Q: What surface does this binder cover on its target, a YbhB/YbcL family Raf kinase inhibitor-like protein?

A: A patch of loops and strands, with tryptophans and prolines for nonpolar packing and polar groups for hydrogen bonds and salt bridges. Every structure and outcome here is a computed prediction, with nothing measured in a lab.

Q: The target sequence is: MKLESSDFKHGEAIPSVFTCQGEDRSPSLKISDVPAEAKSLVLILDDPDAPNGRWVHWLVWNIPPETGGIDGNHVPKEAVQGKNSWGRTSYGGPCPPSGTHRYFFKLYALDEMLSLSSADVKALEKEMEPYIIDQSELMGTYSKK

The starting minibinder, 64 residues long, is: SILDRVGFEANPGAPGYEAYAKIYYLLAQEQLSKAQDEFEAYIREYPNDEEAREALEKLEGFLG

How do they meet?

A: The binder's Glu30 pairs with target Arg88. On helix 3, Ser33, Gln36 and Asp37 gather around target Lys144. Glu60 on helix 4 and Leu63 in the tail rest against target Pro97, while Phe62 lies on target Trp55. The backbone of the terminal Gly64 hydrogen-bonds to target His57, Tyr103 and Cys95.

Q: Compared with the start, does Ser33Glu+Gly61Ile+Gly64Ser improve binding?

A: No, predicted binding declines sharply. Ser33 normally hydrogen-bonds to target Lys144, and Gly61 grazes target Asn52 and Trp55. The variant cannot be placed reliably, so its contacts are unknown. Side chains may crowd the space where the glycines fit, but no single edit can be blamed.

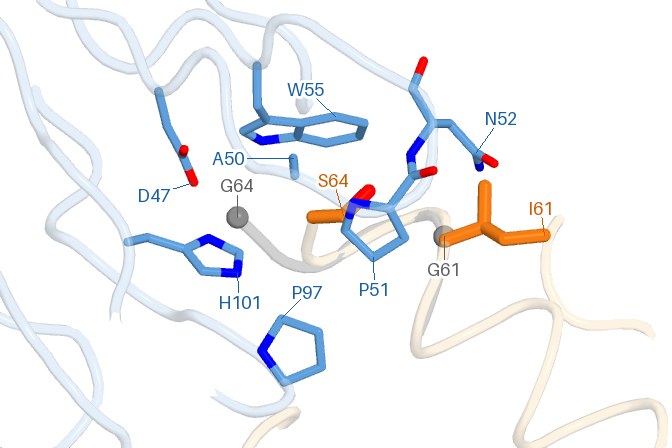
Gly64Ser and Gly61Ile are overlaid on the earlier pose, with old side chains gray, new ones orange and target residues, including Asn52, Trp55 and Pro97, blue. Dashes in these pictures mark polar contacts in a single prediction; some don't hold up in repeat predictions, and the text doesn't count them.

Q: What consequence does Glu30Asp+Phe62Leu have?

A: Modelled binding becomes much weaker, and no dependable pose emerges. Aspartate keeps the charge that pairs with target Arg88 but has less reach, while leucine removes the aromatic ring from target Trp55. Either could matter.

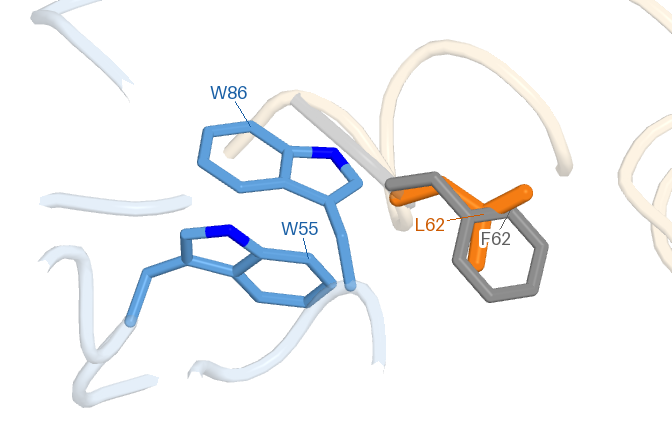
Phe62Leu is overlaid on the earlier pose beside target Trp55 and Trp86.

Q: Is the binder improved by Asp37Asn+Leu63Arg?

A: It appears not; predicted binding worsens greatly, and the placement is uncertain. Asparagine lacks the charge for the salt bridge to target Lys144, and arginine brings a charge where leucine covers target Pro97. Both are plausible costs.

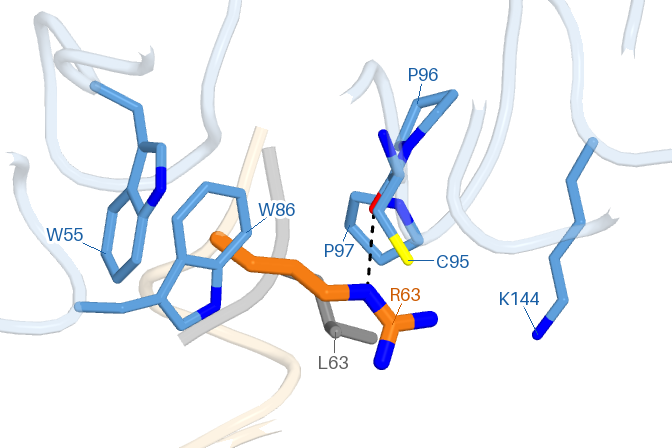
Leu63Arg is shown with target Cys95, Pro96, Pro97 and Lys144.

Q: Evaluate Glu30Leu+Glu60Asp+Phe62Tyr: better binder, worse binder, or equivalent?

A: A much worse binder, by prediction. Leu30 only brushes target Arg88, without a salt bridge, and Ser33 loses a hydrogen bond to target Lys144. Asp60 and Tyr62 keep their predecessors' contacts, so their share is unclear.

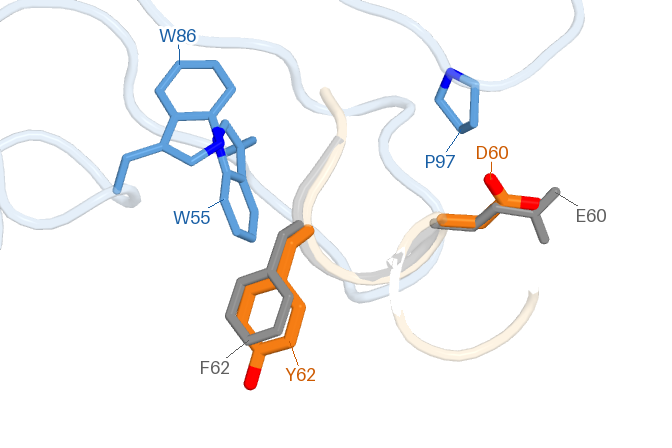
Phe62Tyr and Glu60Asp appear with target Trp55, Trp86 and Pro97.

Q: Does Glu18Ala+Glu60Ile+Phe62Val improve on the best design so far?

A: Yes, predicted binding improves, and these edits carry forward. Ile60 reaches target Pro51 as well as Pro97, and a nonpolar side chain plausibly suits those rings better than glutamate. Val62 keeps the packing on target Trp55 and the backbone hydrogen bond to Trp86. New hydrogen bonds join binder Arg5 to the backbone of target Ser85, and binder Ser33 to target Gln21. Position 18, on helix 2, makes no lasting contact either way, though no edit's contribution is isolated.

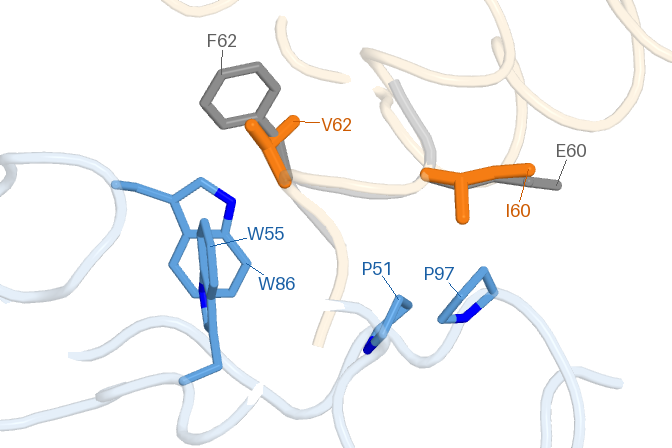
Phe62Val and Glu60Ile appear with target Pro51, Trp55, Trp86 and Pro97.

Q: What does Glu30Pro+Leu63Met do to binding?

A: It becomes stronger in the prediction, making this the best design so far. Pro30 gives up the salt bridge to target Arg88, so that pairing seems dispensable. Met63 stays on target Pro97, and Gln36 gains a hydrogen bond to target Lys144. Proline may stiffen the loop before helix 3, or flexible methionine may fit better.

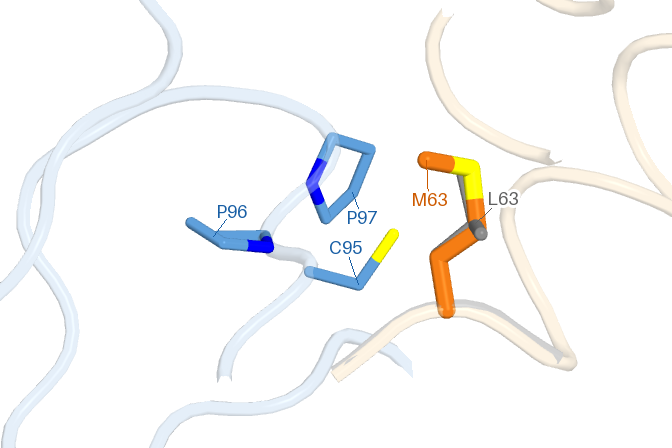
Leu63Met is shown beside target Cys95, Pro96 and Pro97.

Q: Is that design improved by Ser33Leu+Met63Val?

A: It appears not; computed binding worsens. Leu33 trades hydrogen bonds to target Gln21 and Lys144 for packing against them and Cys20, Cys95 and Pro96. Val63 touches target Cys95 as well as Pro97, while Gln36 stops packing against target Lys144. The added nonpolar contact apparently fails to repay what is lost.

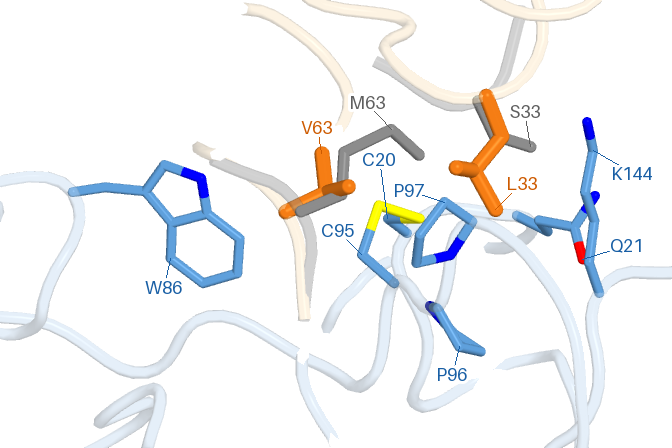
Ser33Leu and Met63Val appear with target Cys20, Gln21, Cys95, Pro97 and Lys144.

Q: Is Ser33Leu+Gln36Val+Gly64Val better, worse or equivalent?

A: Far worse in the prediction, with no trustworthy pose. The new helix 3 side chains cannot hydrogen-bond to target Gln21, Lys144 or the Pro97 backbone as the old ones do. A branched valine may also obstruct the terminal backbone's hydrogen bonds.

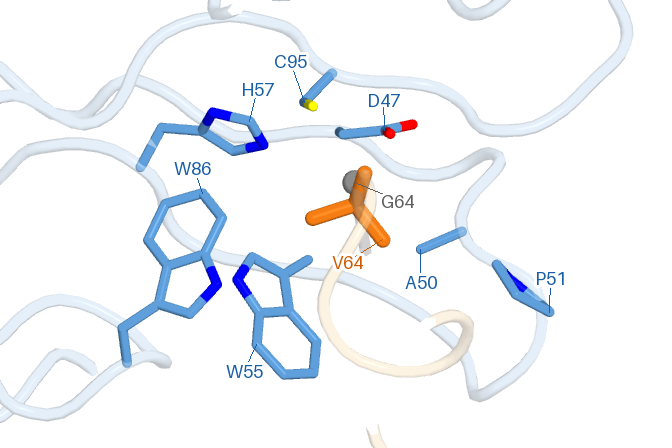
Gly64Val is shown with target Asp47, Trp55, His57 and Cys95.

Q: Against the best design so far, does Ile60Glu+Val62Phe+Met63Leu improve binding?

A: No, predicted binding declines steeply. With these starting residues restored, position 60 keeps target Pro97 but loses Pro51, while 62 and 63 keep their partners. Binder Gln29 and Pro30 gain packing on target Trp86 and Cys20, respectively, but Arg5 and Ser33 lose side-chain hydrogen bonds. Ala18 and Pro30 alone thus seem unable to sustain the earlier gains.

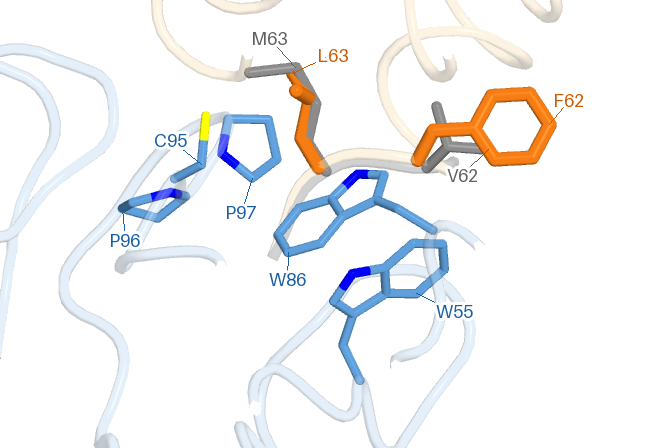
Met63Leu and Val62Phe appear with target Trp55, Trp86 and Pro97.

Q: What consequence does Arg5Tyr+Leu32Met+Ile60Leu have?

A: Expected binding becomes much weaker, and the pose is unresolved. The edits replace helix 1's hydrogen-bond donor to target Ser85, the leucine against target Trp86, and the isoleucine against target Pro51 and Pro97. Shape may matter even among nonpolar residues, but the effects cannot be separated.

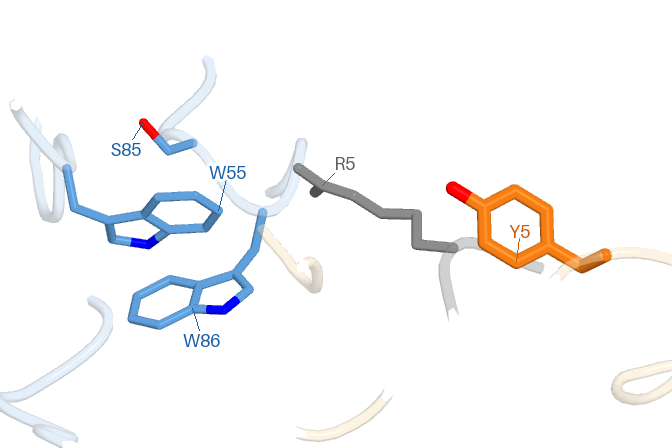
Arg5Tyr is overlaid on the earlier pose near target Trp55, Ser85 and Trp86.

Q: Is the binder improved by Gln36Arg+Ile60Val+Gly61Pro?

A: It appears not; the prediction is far worse and gives no reliable placement. Arg36 could repel target Lys144, which glutamine hydrogen-bonds to, and Val60 offers the target's prolines less surface. Proline could distort helix 4 where the Gly61 backbone bonds to target Asn52.

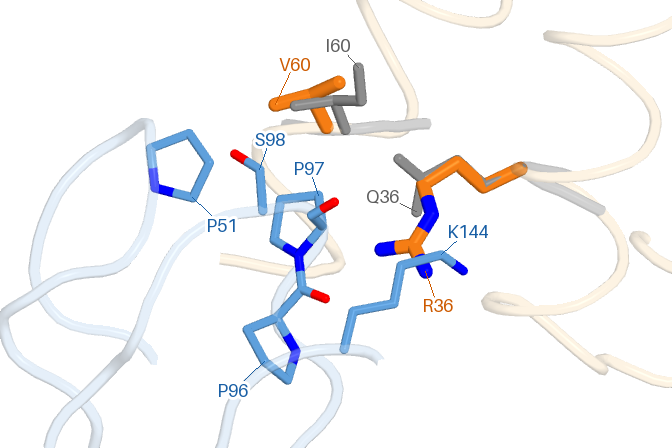
Gln36Arg and Ile60Val are overlaid on the earlier pose near target Pro51, Pro97 and Lys144.

Q: Evaluate Gly61Ser+Gly64Asn: better, worse or equivalent?

A: Much worse, as modelled. Ser61 loses the backbone bond to target Asn52. Asn64 leaves target His57, Tyr103 and Cys95 and merely grazes target Ala36, outside the site. Binder Ile60 also loses target Pro51, and binder Gln36 its hydrogen bond to target Lys144. The tail seems to be dislodged.

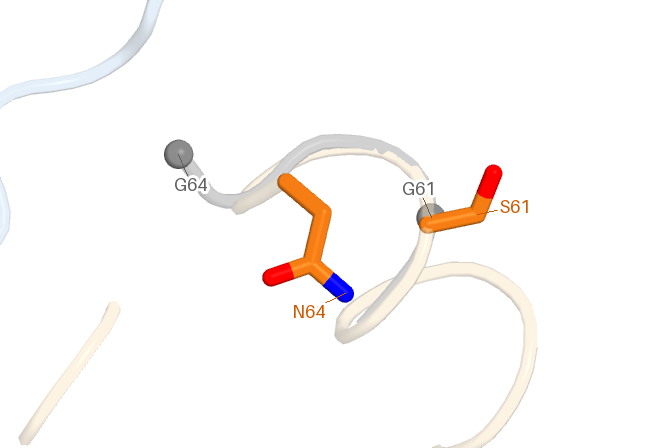
Gly64Asn and Gly61Ser are shown with the old binder overlaid on the new pose and no target residue close enough to draw.

Q: Does Asp37Met+Val62Ser bind better than the best design so far?

A: No, predicted binding falls greatly. Met37 loses the salt bridge to target Lys144, and Ser62 only skims target Trp55, without the backbone bond to Trp86. The binder shifts, bringing Leu32 against Trp55, while Arg5 and Ser33 lose hydrogen bonds. Either replaced residue may help hold the original pose.

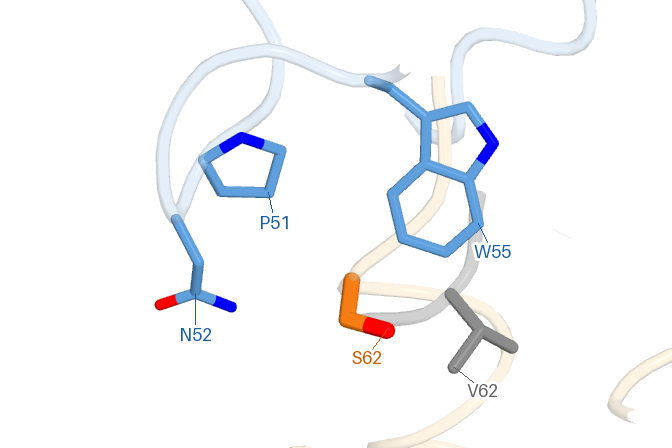
Val62Ser is shown with target Pro51, Asn52 and Trp55.

Q: How does Met63Leu+Gly64Gln affect binding?

A: Computed binding becomes far weaker, with no credible pose to inspect. Leucine at 63 contacts target Pro97 in earlier designs, so suspicion leans toward the bulkier terminus, although losing methionine may also count.

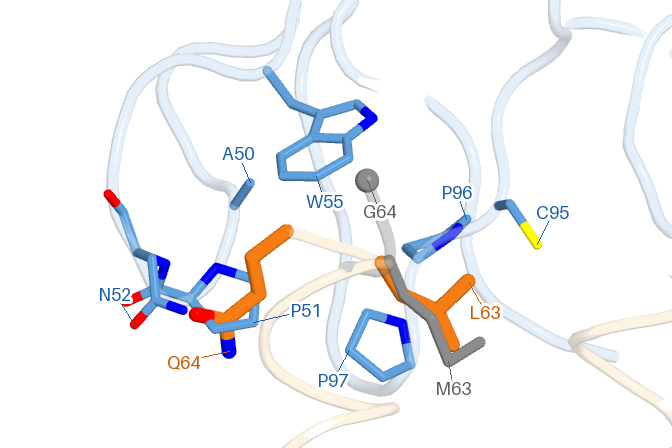
Gly64Gln and Met63Leu are overlaid on the earlier pose near target Ala50, Trp55, Cys95 and Pro97.

Q: Is Leu32Phe+Asp37Asn+Gly64Leu an improvement?

A: It appears not; predicted binding worsens severely, and the new contacts are uncertain. Phe32 adds bulk beside target Trp86, Asn37 removes the charge facing target Lys144, and Leu64 may crowd the terminus near target His57.

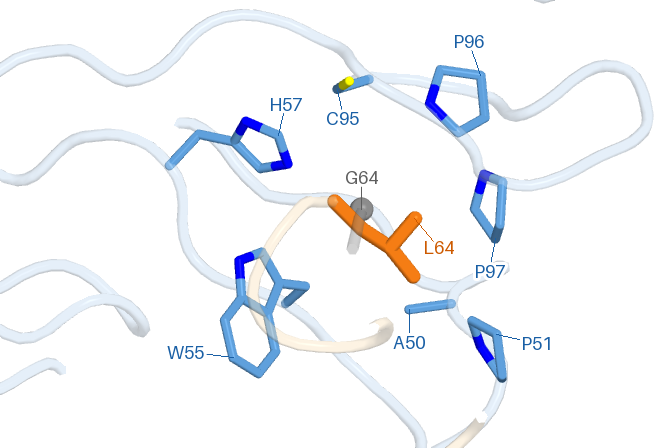
Gly64Leu is shown with target Pro51, Trp55, His57 and Cys95.

Q: Does Val62Leu+Gly64Gln make a better, worse or equivalent binder?

A: A far worse one, by prediction. Leu62 keeps its backbone bond to target Trp86 but comes off Trp55. Gln64 now lies against target Ala50 and Trp55, keeping the bonds to Cys95 and Tyr103 but not His57. Binder Ile60 loses target Pro51, and Arg5 switches from target Ser85 to Trp86. Making room for glutamine may disturb its neighbours.

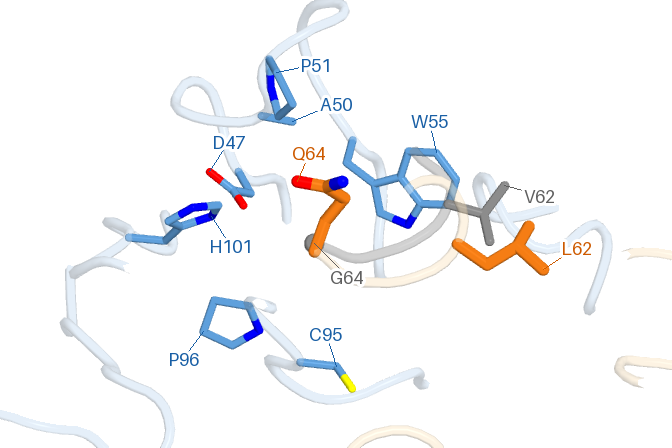
Gly64Gln and Val62Leu appear with target Ala50, Pro51, Trp55 and Cys95.

Q: Compared with the best design so far, does Ile60Glu+Gly64Gln improve binding?

A: No, modelled binding declines heavily. Gln64 keeps the terminal backbone bonds and adds packing on target Ala50 and Trp55, so those bonds alone are not enough. Glu60 touches target Pro97 but not Pro51, and Ser33 and Gln36 each lose a contact with target Lys144. Either edit could be responsible.

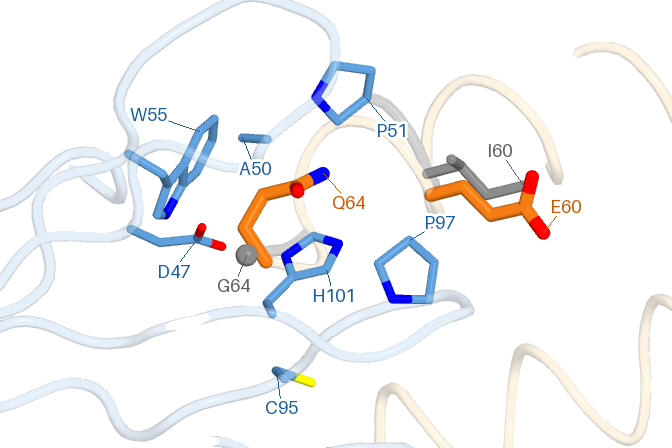
Gly64Gln and Ile60Glu appear with target Ala50, Pro51, Trp55 and Pro97.

Q: Which design is best overall?

A: The one carrying Glu18Ala+Glu30Pro+Glu60Ile+Phe62Val+Leu63Met, which is predicted to bind far better than the start and has a confidently modelled interface. Its sequence is: SILDRVGFEANPGAPGYAAYAKIYYLLAQPQLSKAQDEFEAYIREYPNDEEAREALEKLIGVMG

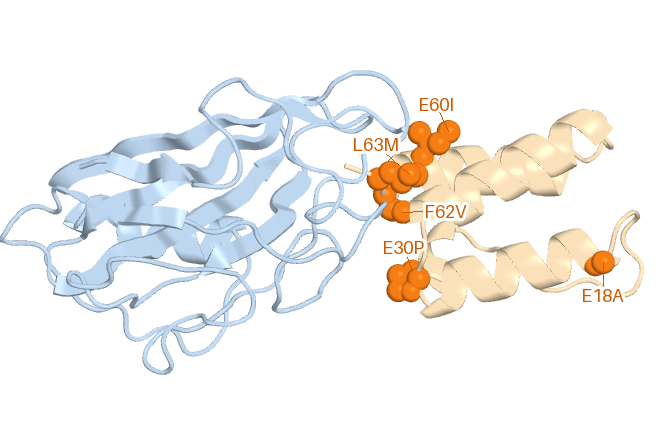
The whole final complex has the target pale blue, the binder pale orange and the side chains that differ from the start as orange spheres.

Q: What does this target want from a binder?

A: The predictions favor nonpolar side chains near the binder's end: isoleucine at 60 against target Pro51 and Pro97, valine at 62 on target Trp55, and methionine at 63 on target Pro97. They favor glycine at 61 and 64, where the backbone makes the hydrogen bonds.

On helix 3, they favor Leu32 against target Trp86, then small polar Ser33, hydrogen-bonding Gln36 and acidic Asp37 around target Lys144. Arg5 adds a hydrogen bond to the backbone of target Ser85, while position 30 can do without its salt bridge.

They disfavor variants that add side chains at 61 or 64, make 33 or 36 nonpolar, remove the charge at 37, or put an acid at 60, serine at 62 or arginine at 63. Every trial combines edits, so each of these preferences remains an inference.